# Reshaping an antibody against ribosomal protein bL25

The target was bL25, a protein of the large ribosomal subunit of Nitratidesulfovibrio vulgaris. The site, made mostly of strands and adjoining loops, faced an antibody Fv with chains VH and VL.

Target sequence: MSELKTLSVRKRDGLGKGANRKLRAKTLVPGVFYNAEGLNVPIEMDTLPVEKLFEAVGRTTVFNIEVDDNGTKSTHPALFWQIQYHPVKNRFSHIDFRGVDLEKPVKIRVPLEFTGTAKGVKVGGKLEVYREALDISAKPLQMPSKITIDLTDLEIGKTISVNDLPLGEGVCAVADRNFAIVAVVSPKGEE

Starting antibody: VH: EVQLVESGGGLVQPGGSLKLSCAASGFTITPDMMNWVRQAPGKGLEWVARINPEIFDYDTYYADSVKDRFTISRDDSKNTAYLQMNNLKTEDTAVYYCAREALNGSNAFAYWGQGTLVTVSS VL: QTVVTQEPSLTVSPGGTVTLTCGSSTGAVTSSHYANWVQQKPGQAPRGLIGSTNSRASGTPARFSGSLLGGKAALTLSGVQPEDEAEYYCLLGVGDLRVFGGGTKLTVL

Predicted complex (target, then binder):
Amino acid sequence: MSELKTLSVRKRDGLGKGANRKLRAKTLVPGVFYNAEGLNVPIEMDTLPVEKLFEAVGRTTVFNIEVDDNGTKSTHPALFWQIQYHPVKNRFSHIDFRGVDLEKPVKIRVPLEFTGTAKGVKVGGKLEVYREALDISAKPLQMPSKITIDLTDLEIGKTISVNDLPLGEGVCAVADRNFAIVAVVSPKGEE
Amino acid sequence: EVQLVESGGGLVQPGGSLKLSCAASGFTITPDMMNWVRQAPGKGLEWVARINPEIFDYDTYYADSVKDRFTISRDDSKNTAYLQMNNLKTEDTAVYYCAREALNGSNAFAYWGQGTLVTVSS
Amino acid sequence: QTVVTQEPSLTVSPGGTVTLTCGSSTGAVTSSHYANWVQQKPGQAPRGLIGSTNSRASGTPARFSGSLLGGKAALTLSGVQPEDEAEYYCLLGVGDLRVFGGGTKLTVL
Repeated sequence: MSELKTLSVRKRDGLGKGANRKLRAKTLVPGVFYNAEGLNVPIEMDTLPVEKLFEAVGRTTVFNIEVDDNGTKSTHPALFWQIQYHPVKNRFSHIDFRGVDLEKPVKIRVPLEFTGTAKGVKVGGKLEVYREALDISAKPLQMPSKITIDLTDLEIGKTISVNDLPLGEGVCAVADRNFAIVAVVSPKGEE
Repeated sequence: EVQLVESGGGLVQPGGSLKLSCAASGFTITPDMMNWVRQAPGKGLEWVARINPEIFDYDTYYADSVKDRFTISRDDSKNTAYLQMNNLKTEDTAVYYCAREALNGSNAFAYWGQGTLVTVSS
Repeated sequence: QTVVTQEPSLTVSPGGTVTLTCGSSTGAVTSSHYANWVQQKPGQAPRGLIGSTNSRASGTPARFSGSLLGGKAALTLSGVQPEDEAEYYCLLGVGDLRVFGGGTKLTVL
């Protein structure tokens, strides 16, 4: 059994601002699904299921989108791509989904998570974080939801850079150089 | 106003090369697929090439009739698409159109340029 | 190699209804072909009317509608106007490729 979550959506005929307002009044979210072959499907979906899905998968975890076109269903692996929010209610007002090929790498900005207390900080150094996310290339099923960086051995005057990251097989950072992510620097006030 | 303007057409001998440009204004091409389509004199439309946006790795695709001779490219910072045509043949004579293929919404092939004429003749 | 087939010509009276069809040599046309309909008047650049089988492009008159009909893509004009006299091309997405039909010349008499 596939462990991918599935979102059911319906193809819609009505487009534009007036049609979108009408859908939102019915607790439906307008959106679009498109892929690398140029498939472009205007869709609508129930608000609560799509909010629950986003809580589970974010922008990094692939899921199945099941499109119902007047009784004919098709299923596509997809990612959340662009989300527009209602400015007051903090609810989805429009969603773009991008279709993916499970056998081709995708580039996604993946959040960094820092764990442990650095040796340098324990002796009075200051932790300086330069990046909170990183562009990662991996096949959709291998894409991490976050990259965990253990700071435990980081000493004053030392840096963790892109090439130092504990990336698994098939998971690559997308960087033009080995830039710094986090460092421990000398305590504030020293000359 | 949305506008596409092709340039770079002209008269060239068989075996020669030309590079076509398609400058966009009134929108940015960044999220879109861009296409070249040609129309030989008195004939129908023939799809030539497509280039994907960055989110799909700028992948390129070609009709069999031009594969390995033509190269589609884009420069999103200049809002421009290009078609490099090498080893031109008399059957490549046509008006070449640039066409926007929008990924989101209903306007896929809604917008076309006015075309640029390429004549391949000895 | 996929061949896309359209009627070479059709004639309709002003105010009438006409349906143009678009078939594929490899089988039935489905929503996965995301058919496009493109209009071209003499001496003019093409313009897109319909995308994704049935979605009107911005500025497309309501008298134009797209559908799937009998395993083909279809463009239906209801209440045809004299200015609708043009050539109409069907464009199918076939995997990563795009394939135009031969075009239908619509005459309004």

All structures and effects here were predicted by computer, and none was confirmed by experiment. Numbering runs sequentially along each chain. Antibody residues are marked VH or VL, and unmarked residues belong to the target. Each variant was built from, and compared with, the best design so far, called the template.

## 1. VH Arg50→Leu

VH Arg50, in CDR-H2, hydrogen-bonded to the backbone of Ala36 in a target loop. The swap was computed to be strongly unfavorable. The antibody could no longer be placed reliably, perhaps because leucine's side chain cannot supply that bond.

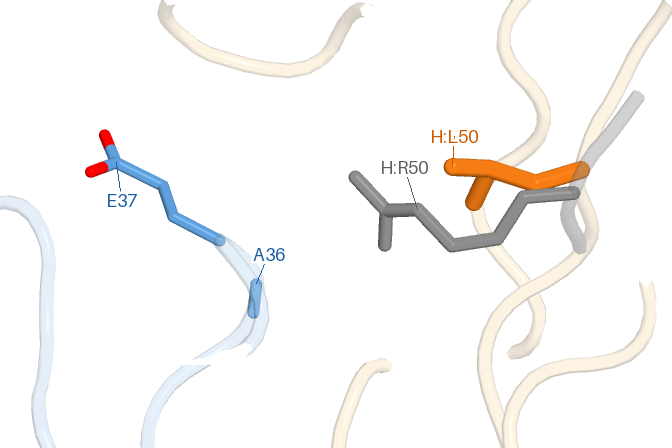
VH Arg50→Leu near target Ala36 and Glu37, with the old side chain gray, the new one orange and target residues blue. Only one of the repeated predictions is pictured each time, with dashes for its possible hydrogen bonds; only those that persist from model to model count as bonds in the text.

## 2. VH Asn104→Arg, VL Ser32→Glu and VL Tyr34→Asn

VH Asn104, in CDR-H3, rested against target Tyr34. In CDR-L1, VL Ser32 grazed Leu39, while VL Tyr34 bonded to the Glu37 backbone and lay against Gly38 and Leu39. Together the swaps were predicted to stabilize the complex, and this variant became the template.

VH Arg104 kept the tyrosine contact and added a salt bridge to target Asp96. VL Asn34 bonded to the Gly38 backbone and still met Leu39, while VL Glu32 remained peripheral. Elsewhere, VH Phe56 gained contact with target Arg98, and VH Leu103 with Gly38. The new charge pair plausibly helped, though no swap was tested alone.

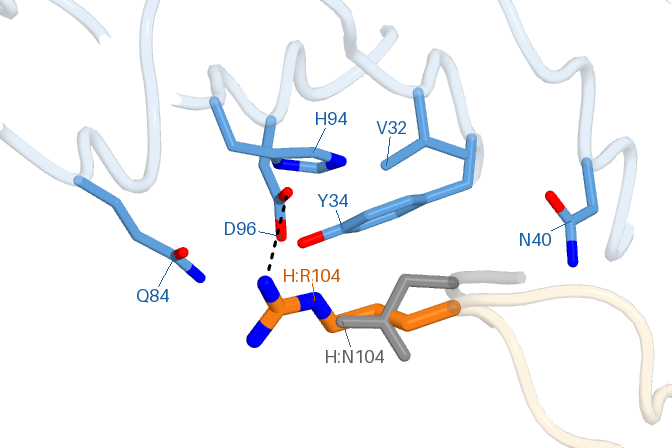
VH Asn104→Arg among target residues including Tyr34, His94 and Asp96.

## 3. VH Leu103→Phe, VH Arg104→Ser and VL Asn34→Tyr

VH Leu103 touched target Tyr34 and Gly38, and its backbone bonded to Asn40. VH Arg104 and VL Asn34 held the contacts just described. This combination was predicted to destabilize the complex greatly.

VH Phe103 kept its predecessor's contacts except Gly38, VL Tyr34 returned to the Glu37 backbone, and VH Ser104 made no lasting contact. Serine is short and uncharged, so the lost salt bridge is a likely contributor, although the three effects cannot be separated.

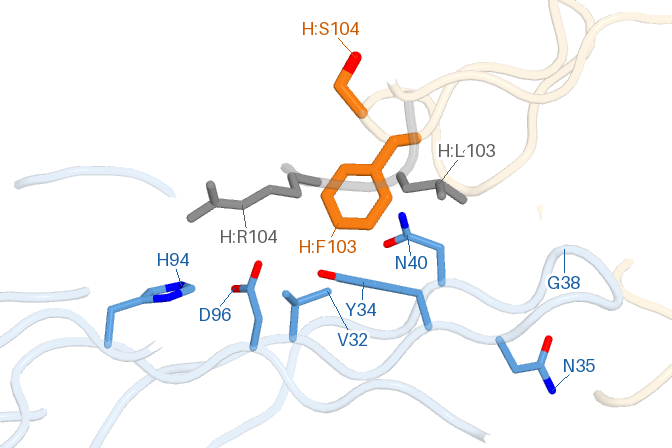
VH Leu103→Phe and VH Arg104→Ser near target Tyr34, Gly38, Asn40 and Asp96.

## 4. VL Ser52→Asn

In CDR-L2, VL Ser52 hydrogen-bonded to the Asn40 backbone. Asparagine was computed to be unfavorable. The bond survived and VL Glu32 settled against Leu39, but VH Leu103 lost Gly38 and VL Asn34 lost Leu39. The larger amide may have shifted the neighboring loops.

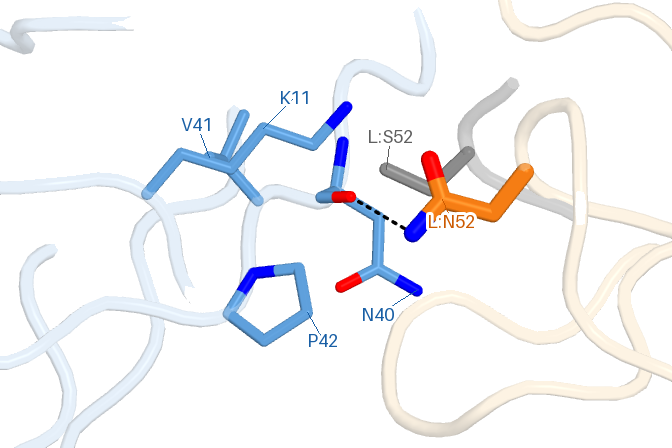
VL Ser52→Asn beside target Lys11, Asn40, Val41 and Pro42.

## 5. VH Ile55→Asp, VH Asp57→Glu and VL Asn34→Gly

In CDR-H2, VH Ile55 leaned on target Trp81 and Arg98, bonding to the latter through its own backbone, and VH Asp57 brushed Lys104. VL Asn34 engaged Gly38 and Leu39. The set was predicted to destabilize the complex.

VH Asp55 gained a hydrogen bond to Trp81 but stopped packing against target Arg98. VH Glu57 formed a salt bridge with that arginine and bonded to the Lys107 backbone. VL Gly34 made no persistent contact, and VH Leu103 lost Gly38. The added polar contacts, which require shedding water, apparently did not repay these losses.

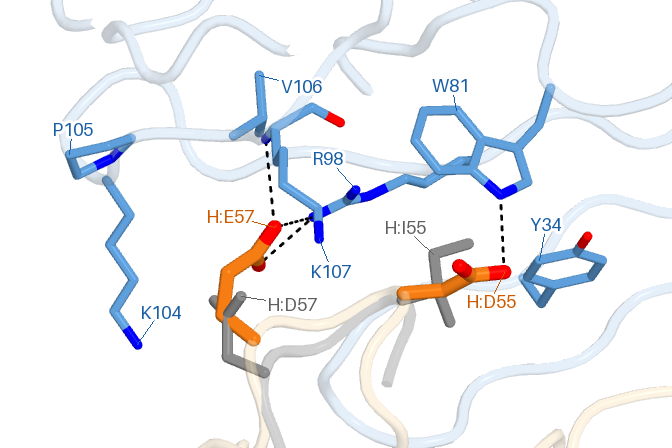
VH Ile55→Asp and VH Asp57→Glu near target Trp81, Arg98, Lys104 and Lys107.

## 6. VH Asn52→Met

VH Asn52 gave CDR-H2 another hydrogen bond to the Ala36 backbone. Methionine was computed to be highly unfavorable, and no dependable binding arrangement emerged. A longer, nonpolar side chain probably suits this exposed backbone poorly.

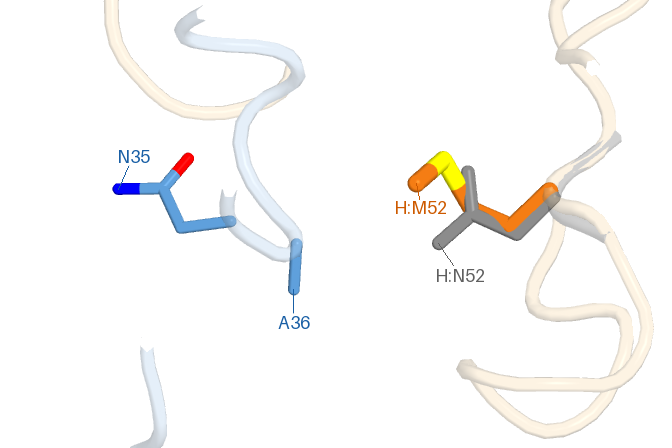
VH Asn52→Met beside target Asn35 and Ala36.

## 7. VH Phe56→Leu, VH Leu103→His and VL Ser31→Thr

The VH Phe56 ring lay across target Tyr34, Asn35, Ala36 and Arg98. VH Leu103 contacted target Tyr34, Gly38 and Asn40, and VL Ser31 skimmed Leu39 and Asp69. The swaps were predicted to destabilize the complex severely.

With no trustworthy structure, new contacts could not be read. Removing a broad ring or putting polar histidine into a packing position could each have been costly.

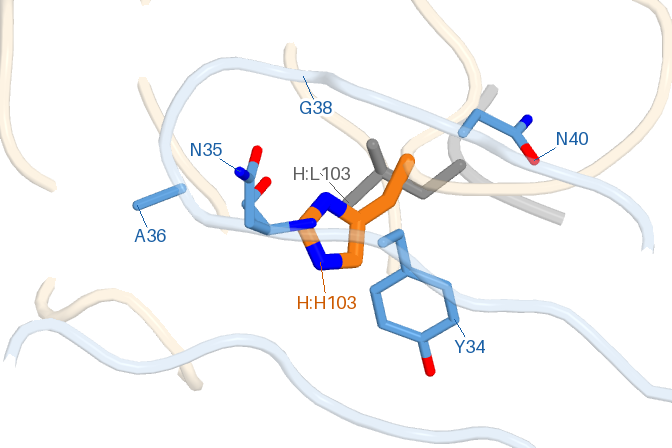
VH Leu103→His, overlaid on the template's pose, near target Tyr34, Gly38 and Asn40.

## 8. VL Arg98→Glu

VL Arg98, in CDR-L3, hydrogen-bonded to the Glu37 backbone. Reversing its charge was computed to be strongly unfavorable and left the antibody's placement uncertain. Glutamate cannot donate that bond, and it may have added repulsion where VL Asp96 already sat near target Glu37.

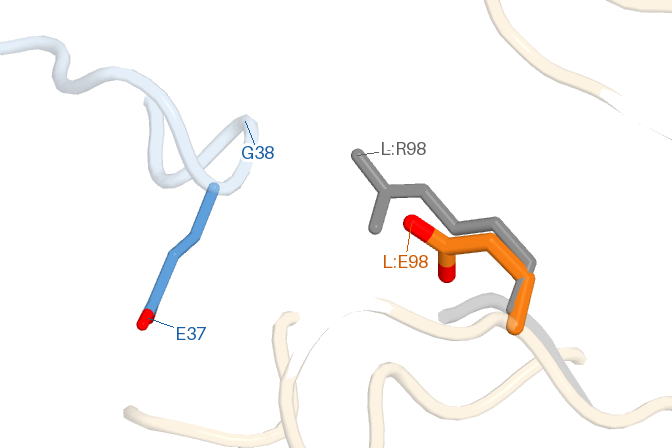
VL Arg98→Glu, overlaid on the template's pose, beside target Glu37 and Gly38.

## 9. VL Arg98→Leu

The same arginine, with its bond to Glu37, was next replaced by a neutral residue. Leucine was computed to be unfavorable, though less so than glutamate. It found no stable partner, and VH Leu103 lost Gly38, although VL Asn54 gained a bond to Lys11. Together, the two variants suggest that losing the arginine was costly and negative charge compounded the cost.

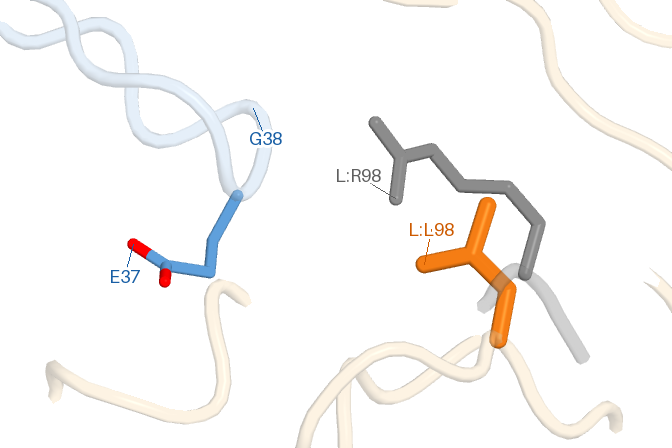
VL Arg98→Leu beside target Glu37 and Gly38.

## 10. VH Asn52→Phe, VH Leu103→Ile and VL Ser31→Tyr

VH Asn52 bonded to Ala36, VH Leu103 met target Tyr34, Gly38 and Asn40, and VL Ser31 lightly contacted Leu39 and Asp69. The combination was predicted to destabilize the complex greatly, and it yielded no reliable structure. As with methionine, a bulky nonpolar group had replaced VH Asn52, which suggests a shared cause without clearing the other swaps.

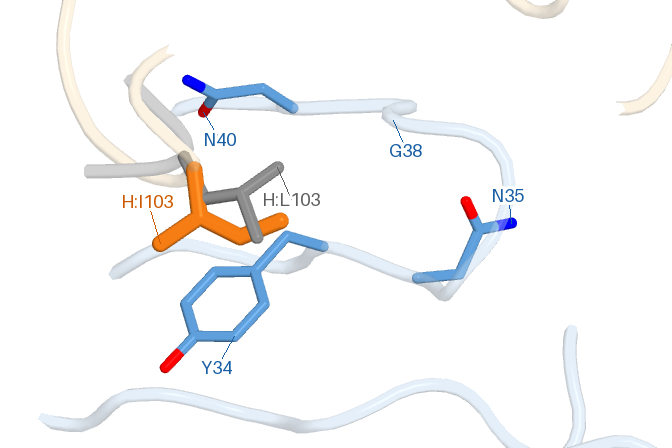
VH Leu103→Ile, overlaid on the template's pose, near target Tyr34, Asn35, Gly38 and Asn40.

## 11. VL Glu32→Ile

VL Glu32 made only glancing contact with Leu39, Ser74 and His76. Isoleucine was computed to be roughly neutral and was not kept. It merely brushed Leu39, while VL Asn34 lost its packing there. The glutamate's charge therefore seemed to matter little.

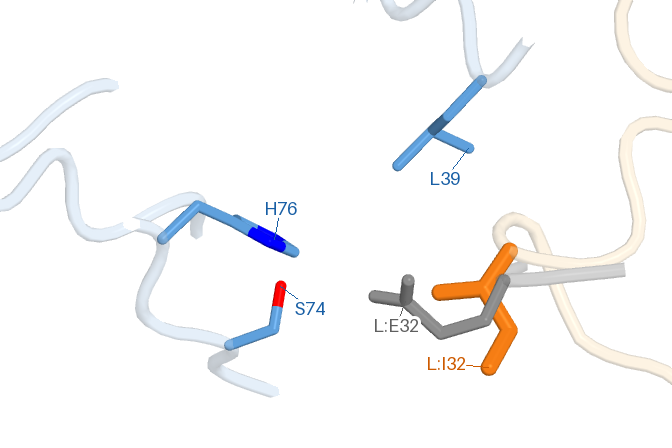
VL Glu32→Ile near target Leu39, Ser74 and His76.

## 12. VL Ser31→Thr

VL Ser31, on the CDR-L1 rim by Leu39 and Asp69, was now changed alone. The complex was predicted to be about as stable as before, and the template stood. Threonine only grazed those residues and Lys11. This points to the VH swaps as the likelier source of the penalty in variant 7.

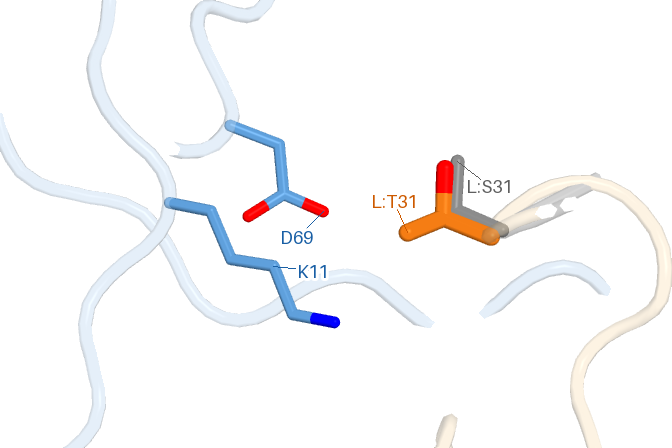
VL Ser31→Thr near target Lys11 and Asp69.

## 13. VL Glu32→Tyr

An aromatic ring replaced VL Glu32, loosely placed beside Leu39, Ser74 and His76. The computed effect was negligible, so glutamate stayed. Tyrosine pressed against Leu39 and bonded to Ser74, but VL Asn34 lost Leu39 and VL Ser52 lost its bond to Asn40. Gains and losses may have canceled.

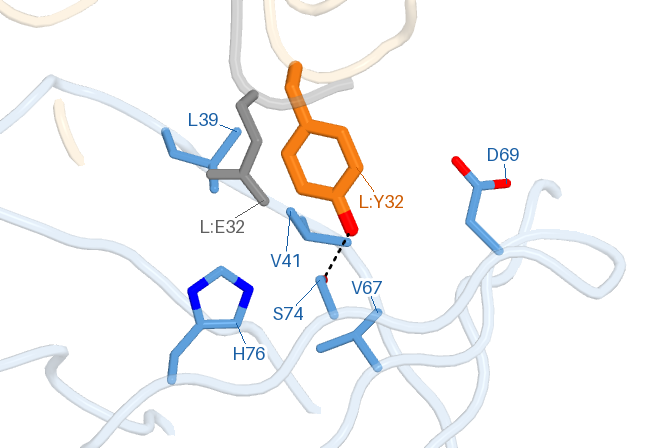
VL Glu32→Tyr among target residues including Leu39, Ser74 and His76.

## 14. VH Gly105→Ser

In CDR-H3, VH Gly105 hydrogen-bonded to Asn40 through its own backbone. Serine was computed to be favorable and entered the template. It kept that bond without adding target contacts itself, while VL Ser52 and VL Asn54 gained bonds to Lys11. Local contacts do not explain the benefit, though serine, being less flexible than glycine, may have steadied the loop.

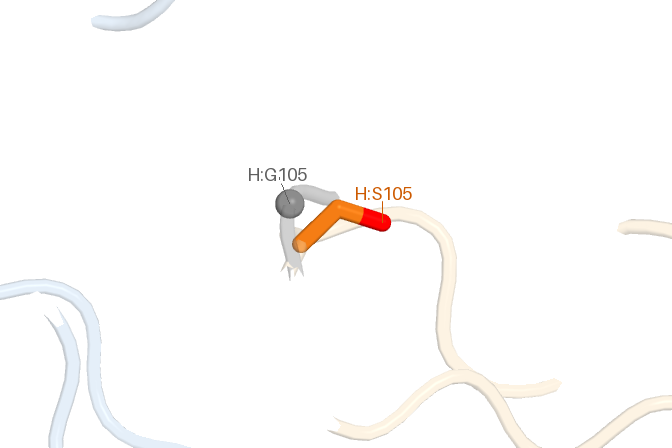
VH Gly105→Ser, with no target residue near enough to be drawn.

## 15. VH Ala108→Tyr

VH Ala108, also in CDR-H3, had no consistent contact with the target. Tyrosine was predicted to stabilize the complex and was carried forward. It lay against Asn40 and hydrogen-bonded to that residue's backbone, and the VH Ala102 backbone also gained a bond to Asn40. The long ring and its hydroxyl probably bridged a gap that alanine could not.

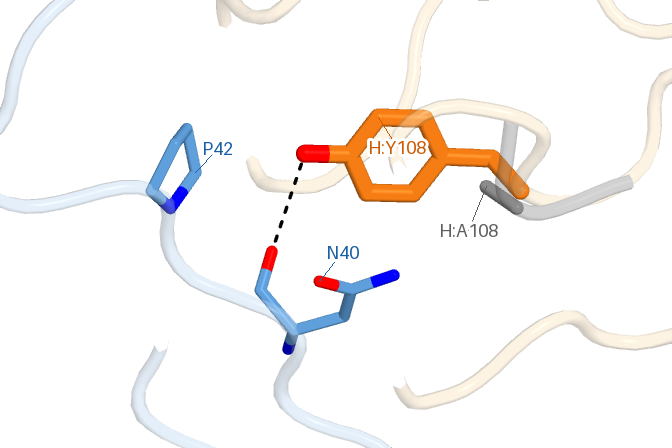
VH Ala108→Tyr beside target Asn40 and Pro42.

## The resulting design

Variant 15 was the best overall, computed to be far more favorable than the start. It carried VH Asn104→Arg, VH Gly105→Ser, VH Ala108→Tyr, VL Ser32→Glu and VL Tyr34→Asn.

Final antibody: VH: EVQLVESGGGLVQPGGSLKLSCAASGFTITPDMMNWVRQAPGKGLEWVARINPEIFDYDTYYADSVKDRFTISRDDSKNTAYLQMNNLKTEDTAVYYCAREALRSSNYFAYWGQGTLVTVSS VL: QTVVTQEPSLTVSPGGTVTLTCGSSTGAVTSEHNANWVQQKPGQAPRGLIGSTNSRASGTPARFSGSLLGGKAALTLSGVQPEDEAEYYCLLGVGDLRVFGGGTKLTVL

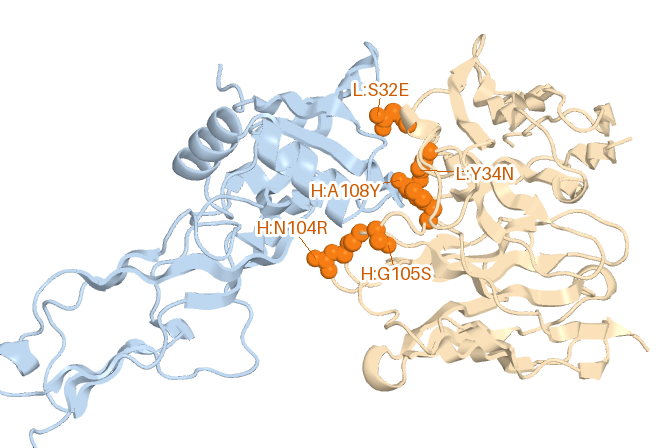
The final complex, with the target pale blue, the antibody pale orange and side chains that differ from the start as orange spheres.

## What this target wants from a binder

The predictions favor hydrogen-bonding side chains along the target backbone from Ala36 to Asn40. Single swaps support VH Arg50 and VH Asn52 at Ala36, VL Arg98 at Glu37, and small VL Ser52 and long VH Tyr108 at Asn40. They also favor serine over glycine at VH position 105.

With less certainty, combined swaps favor positive VH Arg104 opposite target Asp96, VL Asn34 at Gly38, and nonpolar VH Ile55, VH Phe56 and VH Leu103 over the surface around target Trp81 and Tyr34. VL positions 31 and 32 tolerated the single swaps tried.

The predictions argue against replacing the backbone's polar partners with nonpolar residues, adding negative charge near Glu37, or assuming that a new contact helps when existing ones are lost.